# Rhodanese-Domain Minibinder: Replacements One Trial at a Time

The target was a rhodanese domain-containing protein from rosids, a group of flowering plants.

Target sequence: MGSLDKSTGAEVVTVDVKATKGLLESGYTYLDVRTVEEYNKGHVDGEKIFNIPYLFNTPEGRVKNPNFLKEVSGVCKEEDKLLVGCQSGVRSLYATADLLSAGFKDVSNVGGGYLAWTENVFPVKIEKKERDEL

Starting binder, a 93-residue minibinder: GLSFRRLFRRFLRGVRSEFLRRHLRRMFERFLRGARRIKREAEDPREALRSYVENMRDAILEFLMGQDNEEVERTVDRFRDLLRVVRDMILRE

The predicted pose of the binder on its target:
């Protein structure tokens, strides 16, 4: 499939987490493409945060979420300003390319991902409350 | 007790591939810097460090499992052992 080759790092804009923090404060949307399990253990804190996994973990390995683009379109419009982050910046690079190919206009990859965010001690939120209370 | 730097150096001596060794060295150095800053600056350093160890583990495993190299399986096994020791050292503090 040639679409990844056309959309690889040469065409994808990557911004670091310091720039990401400033852009989120100005109203950008953060799209966390990590698994729900990763997200719930801690994620970027902000006003417009969505978690839509790009890959699922299965017994057979990691597989692409077949509904990724549909799910993103359900919460974001093509004109929205999107910052796409994962754990280290790799999954989000591919997710960014897919979104650009699908017609999203302003999509940037978050370099260094959630690791870099936490290394800078930027704000995080943990979604473990319901499970801990059982 | 053992220091993280000594553990990482010992681990890296057992990695034959120069490519893997260089990448893992960069990630270990990154871990040392990040952990120190988190410990100093986070509102809940214990929870933040625990989370950081898990997230760094996942990033390193993702890198290793993406490599087409016969050494990877052995390196992953050794890395899991290293992580157990690192996690225990962090939790004792």
């Amino acid at each position: 499939m040639g679409s990844l080759d056309k959309s690889t790092g040469a065409e994808v804009v990557t911004v670091d987490v310091k720039a990401t923090k400033g852009l989120l404060e100005s109203g950008y949307t953060y799209l966390d493409v990590r698994t729900v399990e990763e997200y719930n253990k801690g994620h970027v804190d902000g006003e417009k945060i969505f978690n839509i996994p790009y890959l699922f973990n299965t017994p057979e390995g990691r597989v692409k979420n077949p509904n990724f683009l549909k799910e993103v379109s359900g919460v974001c419009k093509e004109e929205d300003k999107l910052l796409v982050g994962c754990q280290s910046g790799v999954r989000s690079l591919y997710a960014t390319a897919d979104l650009l190919s699908a017609g999203f206009k302003d999509v940037s990859n978050v370099g260094g991902g959630y690791l870099a965010w936490t290394e800078n001690v930027f704000p995080v939120k943990i979604e473990k409350k319901e499970r801990d209370e059982l | 007790g053992l220091s993280f730097r000594r553990l990482f150096r010992r681990f890296l001596r057992g990695v034959r591939s120069e490519f893997l060794r260089r990448h893992l060295r960069r990630m270990f150095e990154r871990f040392l810097r990040g952990a120190r800053r988190i410990k100093r600056e986070a509102e809940d350093p214990r929870e933040a460090l625990r989370s950081y160890v898990e997230n760094m583990r996942d990033a390193i495993l993702e890198f290793l499992m993406g490599q087409d190299n016969e050494e990877v399986e052995r390196t992953v096994d050794r890395f899991r052992d290293l992580l157990r020791v690192v996690r225990d050292m962090i939790l004792r503090e």

Every structure here was modeled and every effect on binding was computed from such models; none of it has been tested at the bench.

## Glu54→Met

The first variant carried Glu54→Met, in the binder's helix 3. Binding after this replacement was predicted to be much weaker. In the starting design, Glu54 sat at the edge of the interface, only grazing the target's Lys41. Met54 rested against the target's Leu134 instead. The new contact was greasy and reasonable in itself, so the likelier cost was losing a negative charge near a lysine, though so slight a contact hardly explains so large a drop. The starting design remained the current lead.

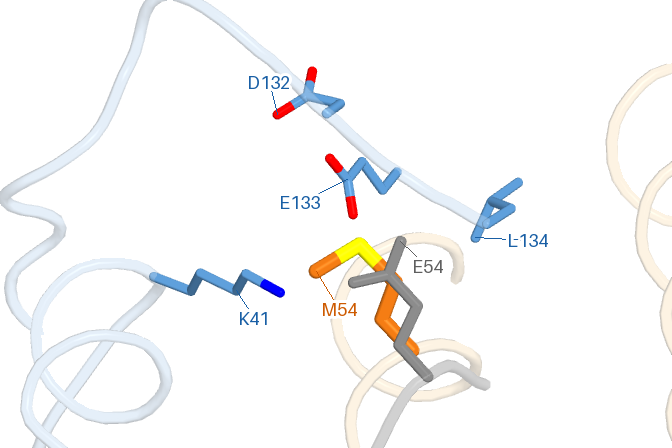
Close-up of Glu54→Met, with the old side chain in gray, the new one in orange, and the target's Lys41, Asp132, Glu133 and Leu134 in blue. Throughout, dashed lines are the polar contacts of just the one model drawn; some don't hold up in repeat predictions, and the text doesn't count them.

## Ser3→Ala + Arg26→Glu + Glu41→Leu

Next came three replacements together: Ser3→Ala in helix 1, and Arg26→Glu and Glu41→Leu in helix 2. Their combined outcome for engagement of the target was a large predicted loss. Residues 3 and 26 had no steady contact with the target before or after. Position 41 lay against the target's Val121 both as Glu and as Leu. Elsewhere, the binder's Arg37 lost its packing on Val121 and Asn55 its packing on the target's Gln87, while Arg30 gained a hydrogen bond to the backbone of Gly112. The weakened contacts at 37 and 55 fit the loss, but nothing showed which replacement was behind them. The lead stayed as it was.

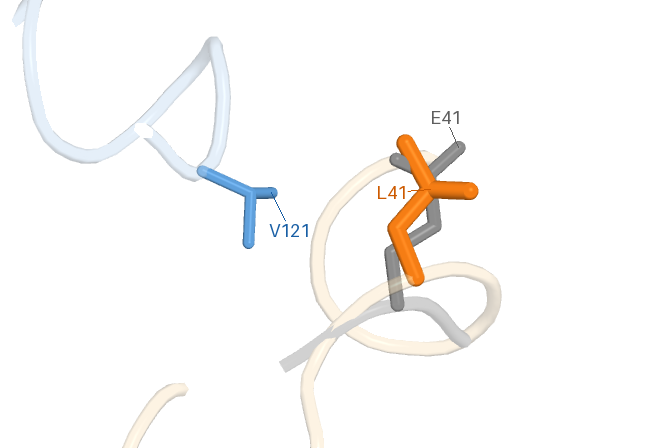
Close-up of Glu41→Leu, with the target's Val121.

## Met65→Glu

This variant changed one residue, Met65→Glu, in the loop after helix 3. Carrying it, the binder was predicted to be about unchanged in binding relative to the current lead. Neither Met65 nor Glu65 made steady contact with the target. The binder's Glu62 nearby lost its salt bridge with the target's Arg91, yet the prediction barely moved. The replacement was not carried forward.

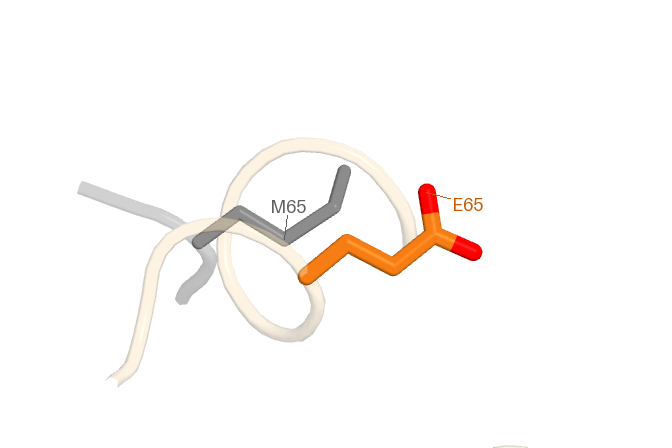
Close-up of Met65→Glu, where no target residue is close enough to be drawn.

## Ser51→Asn + Met65→Glu + Gly66→Pro

Met65→Glu then returned in company, with Ser51→Asn in helix 3 and Gly66→Pro in the loop. The interface with the target after these three replacements was plausibly far more stable, by prediction. Asn51 brushed the target's Lys41 and Ile126, where Ser51 had touched only Lys41. Glu65 now grazed Val90 and Tyr94, and Pro66 touched nothing steadily. The larger shifts were in unchanged residues: the binder's Asp58 and Glu62 packed on Gln87, and Ala59 on Leu115. Glu62 gave up its salt bridge with the target's Arg62, and Asn55 its packing on Gln87.

Met65→Glu alone had done next to nothing, so the gain probably needed Asn51, Pro66 or the combination. Proline does stiffen a backbone, which may have helped, but that is a guess. All three replacements went into the new lead.

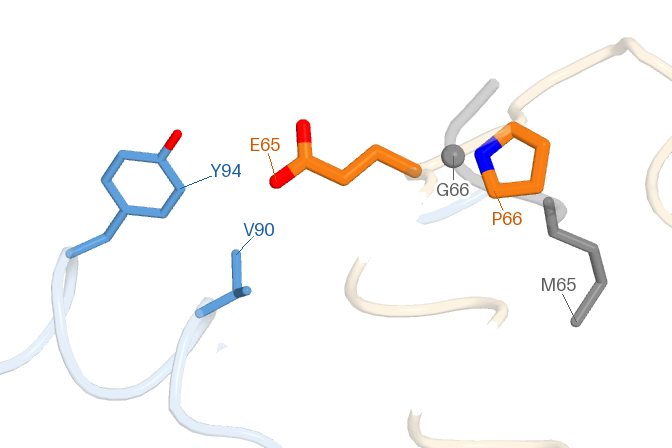
Close-up of Met65→Glu and Gly66→Pro, the old binder laid onto the new pose, with the target's Val90 and Tyr94.

## Arg37→Lys + Asn55→Phe + Glu62→Met

Three contact residues changed here: Arg37→Lys in helix 2, and Asn55→Phe and Glu62→Met in helix 3. Binding after this set was predicted to be much weaker, and the model gave no trustworthy placement of the variant. In the lead, Arg37 hydrogen-bonded to the backbone of the target's Asn120, and Asn55 to Gln87. Glu62 formed a salt bridge with Arg91 and hydrogen bonds around Ser88 and Gly89. Methionine has no charge to offer Arg91, which may be part of the cause, but the three effects could not be separated. The lead was kept.

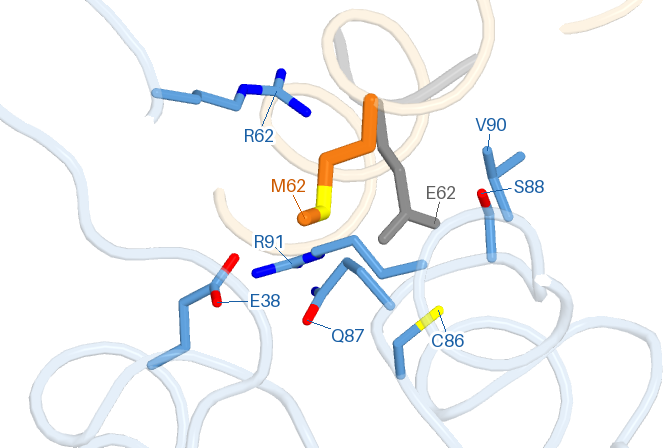
Close-up of Glu62→Met, the variant laid onto the earlier design's pose, with the target's Glu38, Arg62, Cys86, Gln87, Ser88, Val90 and Arg91.

## Glu62→Leu

Here position 62 changed by itself, Glu62→Leu. The outcome for engagement of the target was a large predicted loss. Leu62 still packed on the target's Arg62, Gln87 and Arg91, but the salt bridge with Arg91 and the hydrogen bonds to Ser88 and Gly89 were gone. Leucine can fill space, but it cannot pair with an arginine or hydrogen-bond through its side chain, and that is the probable reason. Contacts by the binder's Arg37, Asp58 and Ala59 were lost as well. Glu62 stayed in the lead.

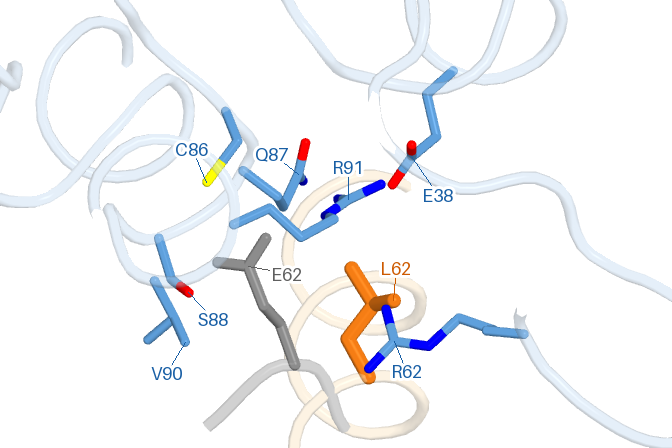
Close-up of Glu62→Leu, with the target's Glu38, Arg62, Cys86, Gln87, Ser88, Val90 and Arg91.

## Glu41→Asp

Position 41 came up again, now as Glu41→Asp. Carrying it, the binder was predicted to bind about as well as the current lead. Asp41 packed on the target's Val121 just as Glu41 had, and the charge was the same, so little changed locally. Arg37 lost its hydrogen bond to the backbone of Asn120, while Glu62 picked up packing on Cys86. The lead kept Glu41.

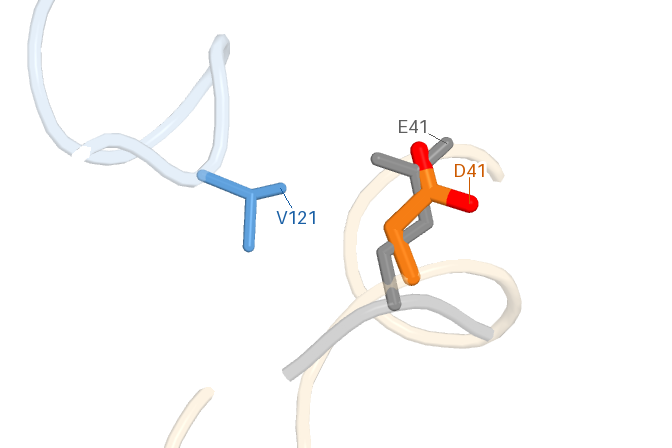
Close-up of Glu41→Asp, with the target's Val121.

## Arg30→Tyr + Glu41→Asp + Ala42→Val

Glu41→Asp was then joined by Arg30→Tyr in helix 2 and Ala42→Val in the loop that follows. The interface with the target after this set was plausibly far less stable, by prediction, and no dependable pose emerged. Arg30 had packed on the target's Leu115 and Glu119 and formed a salt bridge with Glu119; Ala42 had only grazed Val121. Since Glu41→Asp alone was close to neutral, suspicion falls on the other two. Tyrosine lacks the positive charge that paired with Glu119, a plausible cause, though Val42 was not ruled out. The lead did not change.

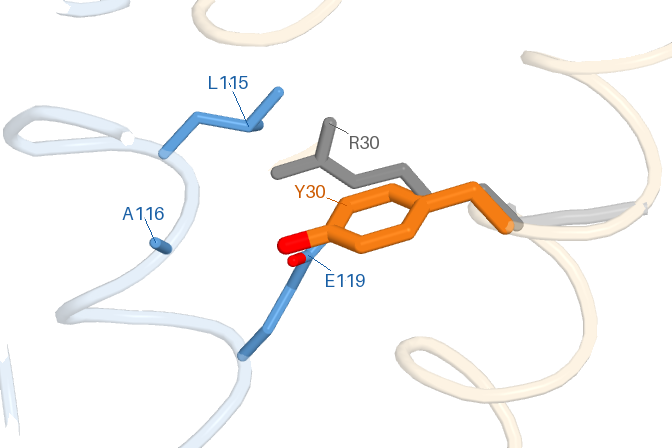
Close-up of Arg30→Tyr, the variant laid onto the earlier design's pose, with the target's Leu115, Ala116 and Glu119.

## Phe63→Met

A single replacement followed near the end of helix 3, Phe63→Met. Binding after it was predicted to be stronger, by a clear margin. Phe63 had brushed the target's Ser88 and Val90, whereas Met63 packed properly on Ser88. Around it, the binder's Glu62 added packing on Cys86 and Glu65 packed on Val90. Methionine is slim and flexible, so it may have suited this spot better than a bulky aromatic ring. Met63 joined Asn51, Glu65 and Pro66 in the lead.

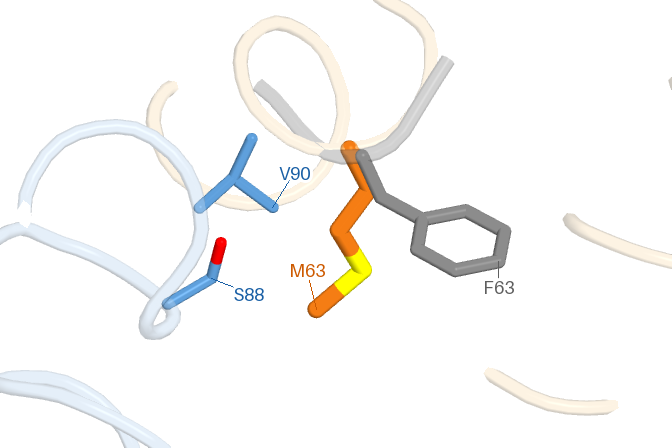
Close-up of Phe63→Met, with the target's Ser88 and Val90.

## Glu62→Leu, on the New Lead

With Met63 in place, Glu62→Leu was tried again. Its outcome for engagement of the target was once more a large predicted loss. Leu62 kept its packing on the target's Gln87 and Arg91 but lost the salt bridge and the hydrogen bonds. The binder's Glu65 gained a salt bridge with the target's Arg62, which evidently did not compensate. The same inference holds: a polar, positively charged patch was left without its acidic partner. Glu62 was retained.

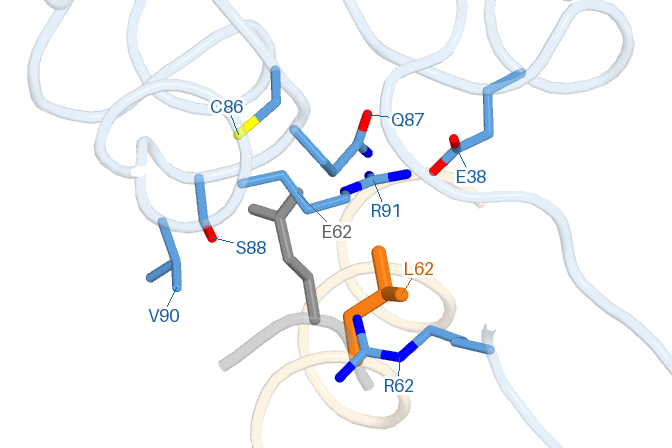
Close-up of Glu62→Leu on the newer lead, with the target's Glu38, Arg62, Cys86, Gln87, Ser88, Val90 and Arg91.

## Arg46→Lys

Arg46→Lys, in helix 3, swapped one positive residue for another. Carrying it, the binder was predicted to be about unchanged in binding relative to the current lead. Neither side chain held steady contact with the target, which fits the flat result. Glu65 gained a hydrogen bond to the target's Tyr94, without visible benefit. Arg46 stayed.

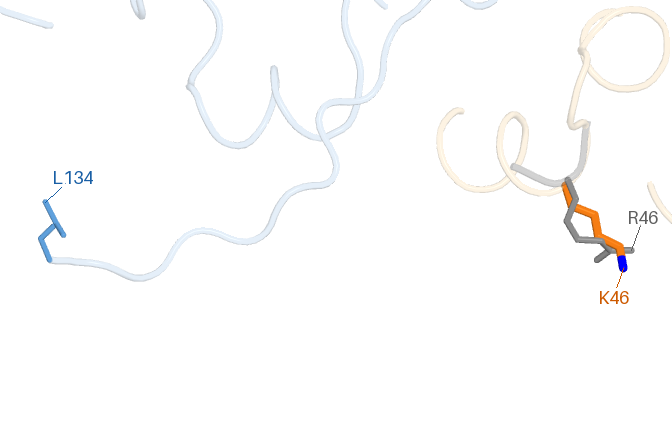
Close-up of Arg46→Lys, with the target's Leu134.

## Ala42→Gln

In the loop after helix 2, this variant carried Ala42→Gln. The interface with the target was plausibly about as stable as before, by prediction. Gln42 packed on the target's Val121, which Ala42 had merely grazed, but the binder's Glu47 lost its packing on Ile126. One contact may have offset the other. The lead kept Ala42.

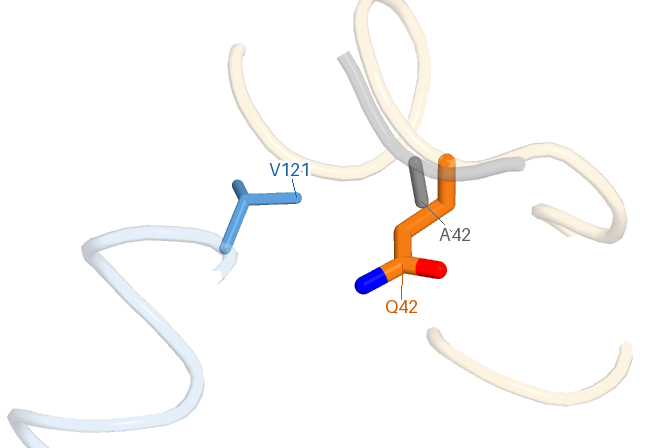
Close-up of Ala42→Gln, with the target's Val121.

## Met27→Tyr + Arg30→Tyr + Asn55→Tyr

Three tyrosines went in together: Met27→Tyr and Arg30→Tyr in helix 2, and Asn55→Tyr in helix 3. Binding after this set was predicted to be much weaker, with no reliable pose. Met27 had just touched the target's Leu115. Arg30 had its salt bridge with Glu119, and Asn55 packed on Tyr114 and hydrogen-bonded to Gln87 through both backbone and side chain. Lost charge at 30 and added bulk at 55 are both possible causes, and the set does not separate them. The lead stood.

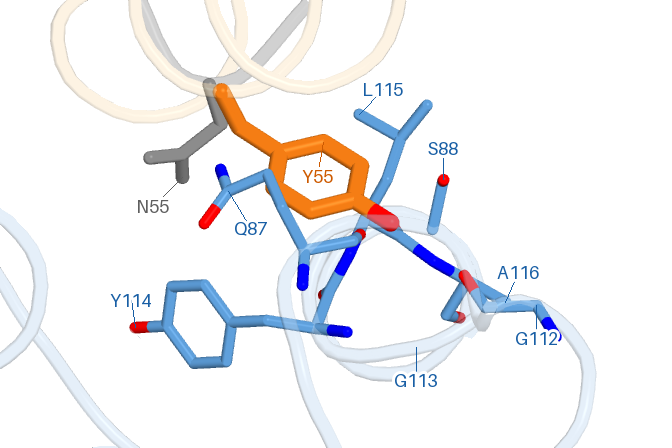
Close-up of Asn55→Tyr, the variant laid onto the earlier design's pose, with the target's Gln87, Ser88, Gly112, Gly113, Tyr114, Leu115 and Ala116.

## Arg37→Gln + Glu62→Arg + Glu65→Leu

This variant combined Arg37→Gln, Glu62→Arg and Glu65→Leu. The outcome for engagement of the target was a large predicted loss, and the model could not place the binder convincingly. Glu62→Arg put a positive charge where the target presents Arg91, so repulsion is a likely contributor. Arg37 had held Asn120 and packed on Val121, and Glu65 had packed on Val90; their shares remain unknown. None of the three was kept.

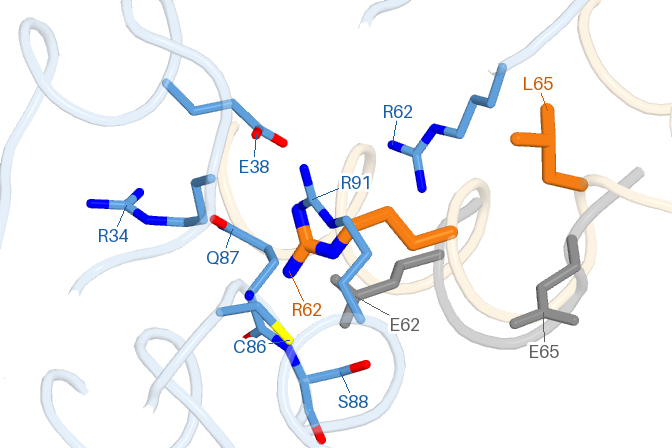
Close-up of Glu62→Arg and Glu65→Leu, the variant laid onto the earlier design's pose, with the target's Arg34, Glu38, Arg62, Cys86, Gln87, Ser88 and Arg91.

## Phe8→Leu + Asp58→Glu + Glu73→Arg

The next set was Phe8→Leu in helix 1, Asp58→Glu in helix 3 and Glu73→Arg in helix 4. Carrying all three, the binder was predicted to be about unchanged in binding. Positions 8 and 73 had no steady contact with the target in either form. Glu58 still packed on the target's Gln87 and still sat near the like-charged Glu38, but lost the salt bridge Asp58 had made with Lys41. That bridge therefore seemed to matter little, unless another change masked its loss. The lead was unaltered.

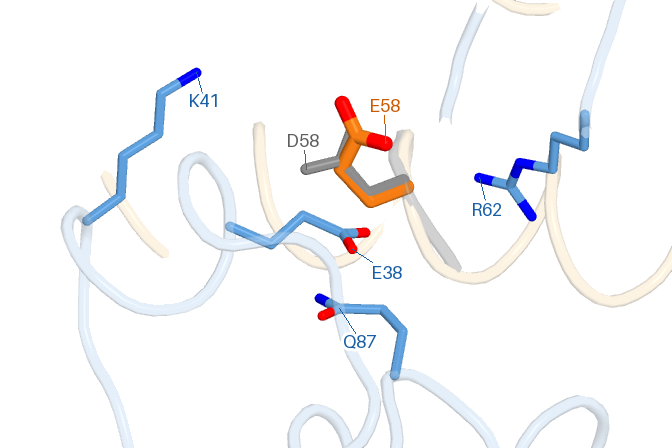
Close-up of Asp58→Glu, with the target's Glu38, Lys41, Arg62 and Gln87.

## Arg37→Tyr + Ala42→Met + Tyr52→His

The last variant carried Arg37→Tyr, Ala42→Met and Tyr52→His. The interface with the target was plausibly far less stable, by prediction, and again lacked a credible pose. Arg37 had hydrogen-bonded to the target's Asn120, while Tyr52 had packed on Leu115 and Glu119 and hydrogen-bonded to Glu119. Histidine is smaller than tyrosine and may have covered Leu115 less well, but the blame cannot be divided. The set was set aside.

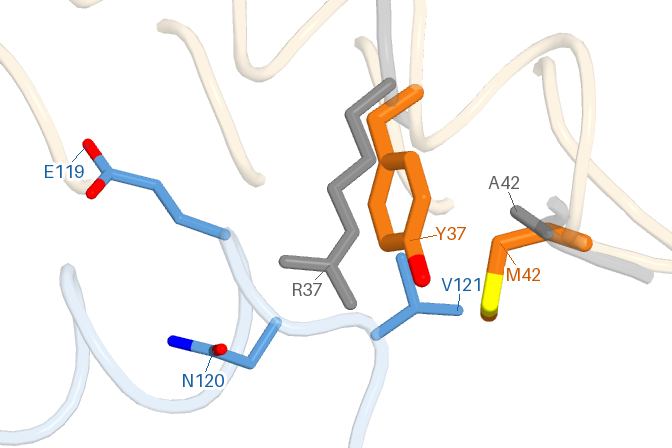
Close-up of Arg37→Tyr and Ala42→Met, with the target's Glu119, Asn120 and Val121.

## The Final Lead

The best design overall was therefore the one with Ser51→Asn, Phe63→Met, Met65→Glu and Gly66→Pro, predicted to bind far better than the start.

Final binder: GLSFRRLFRRFLRGVRSEFLRRHLRRMFERFLRGARRIKREAEDPREALRNYVENMRDAILEMLEPQDNEEVERTVDRFRDLLRVVRDMILRE

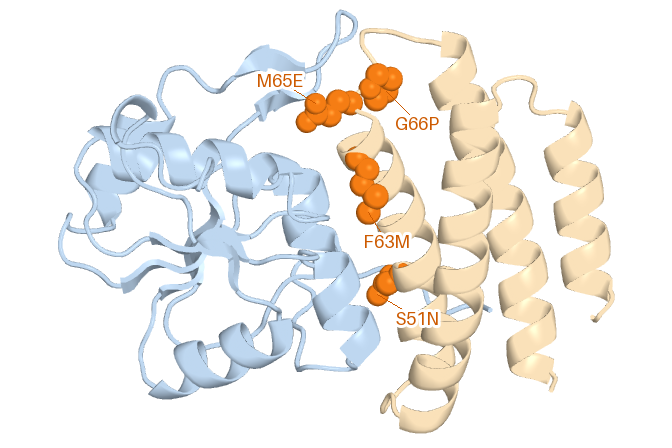
The whole final complex, with the target in pale blue, the binder in pale orange, and the side chains that differ from the start as orange spheres.

## What This Target Wants from a Binder

The clearest lesson sat at position 62. The predictions favor glutamate there, facing the target's Arg91 and the loop around Ser88; leucine failed twice on its own, and methionine and arginine failed in company. They also favor keeping Glu54, although its contacts explained little.

At 63, they favor a slim, flexible methionine over phenylalanine. Glu65 and Pro66 belong to the successful set with Asn51, but their separate worth is unsettled.

Along helices 2 and 3, the predictions favor keeping Arg30 opposite Glu119, Arg37 by Asn120, Tyr52 over Leu115 and Asn55 beside Gln87. Every variant that changed one of these did much worse, but always with other replacements alongside, so this advice is more tentative.

Some positions were forgiving. Aspartate served as well as glutamate at 41, and glutamine as well as alanine at 42. What the predictions most advise against is trading the charged and polar contacts for greasy or aromatic side chains, above all at 62.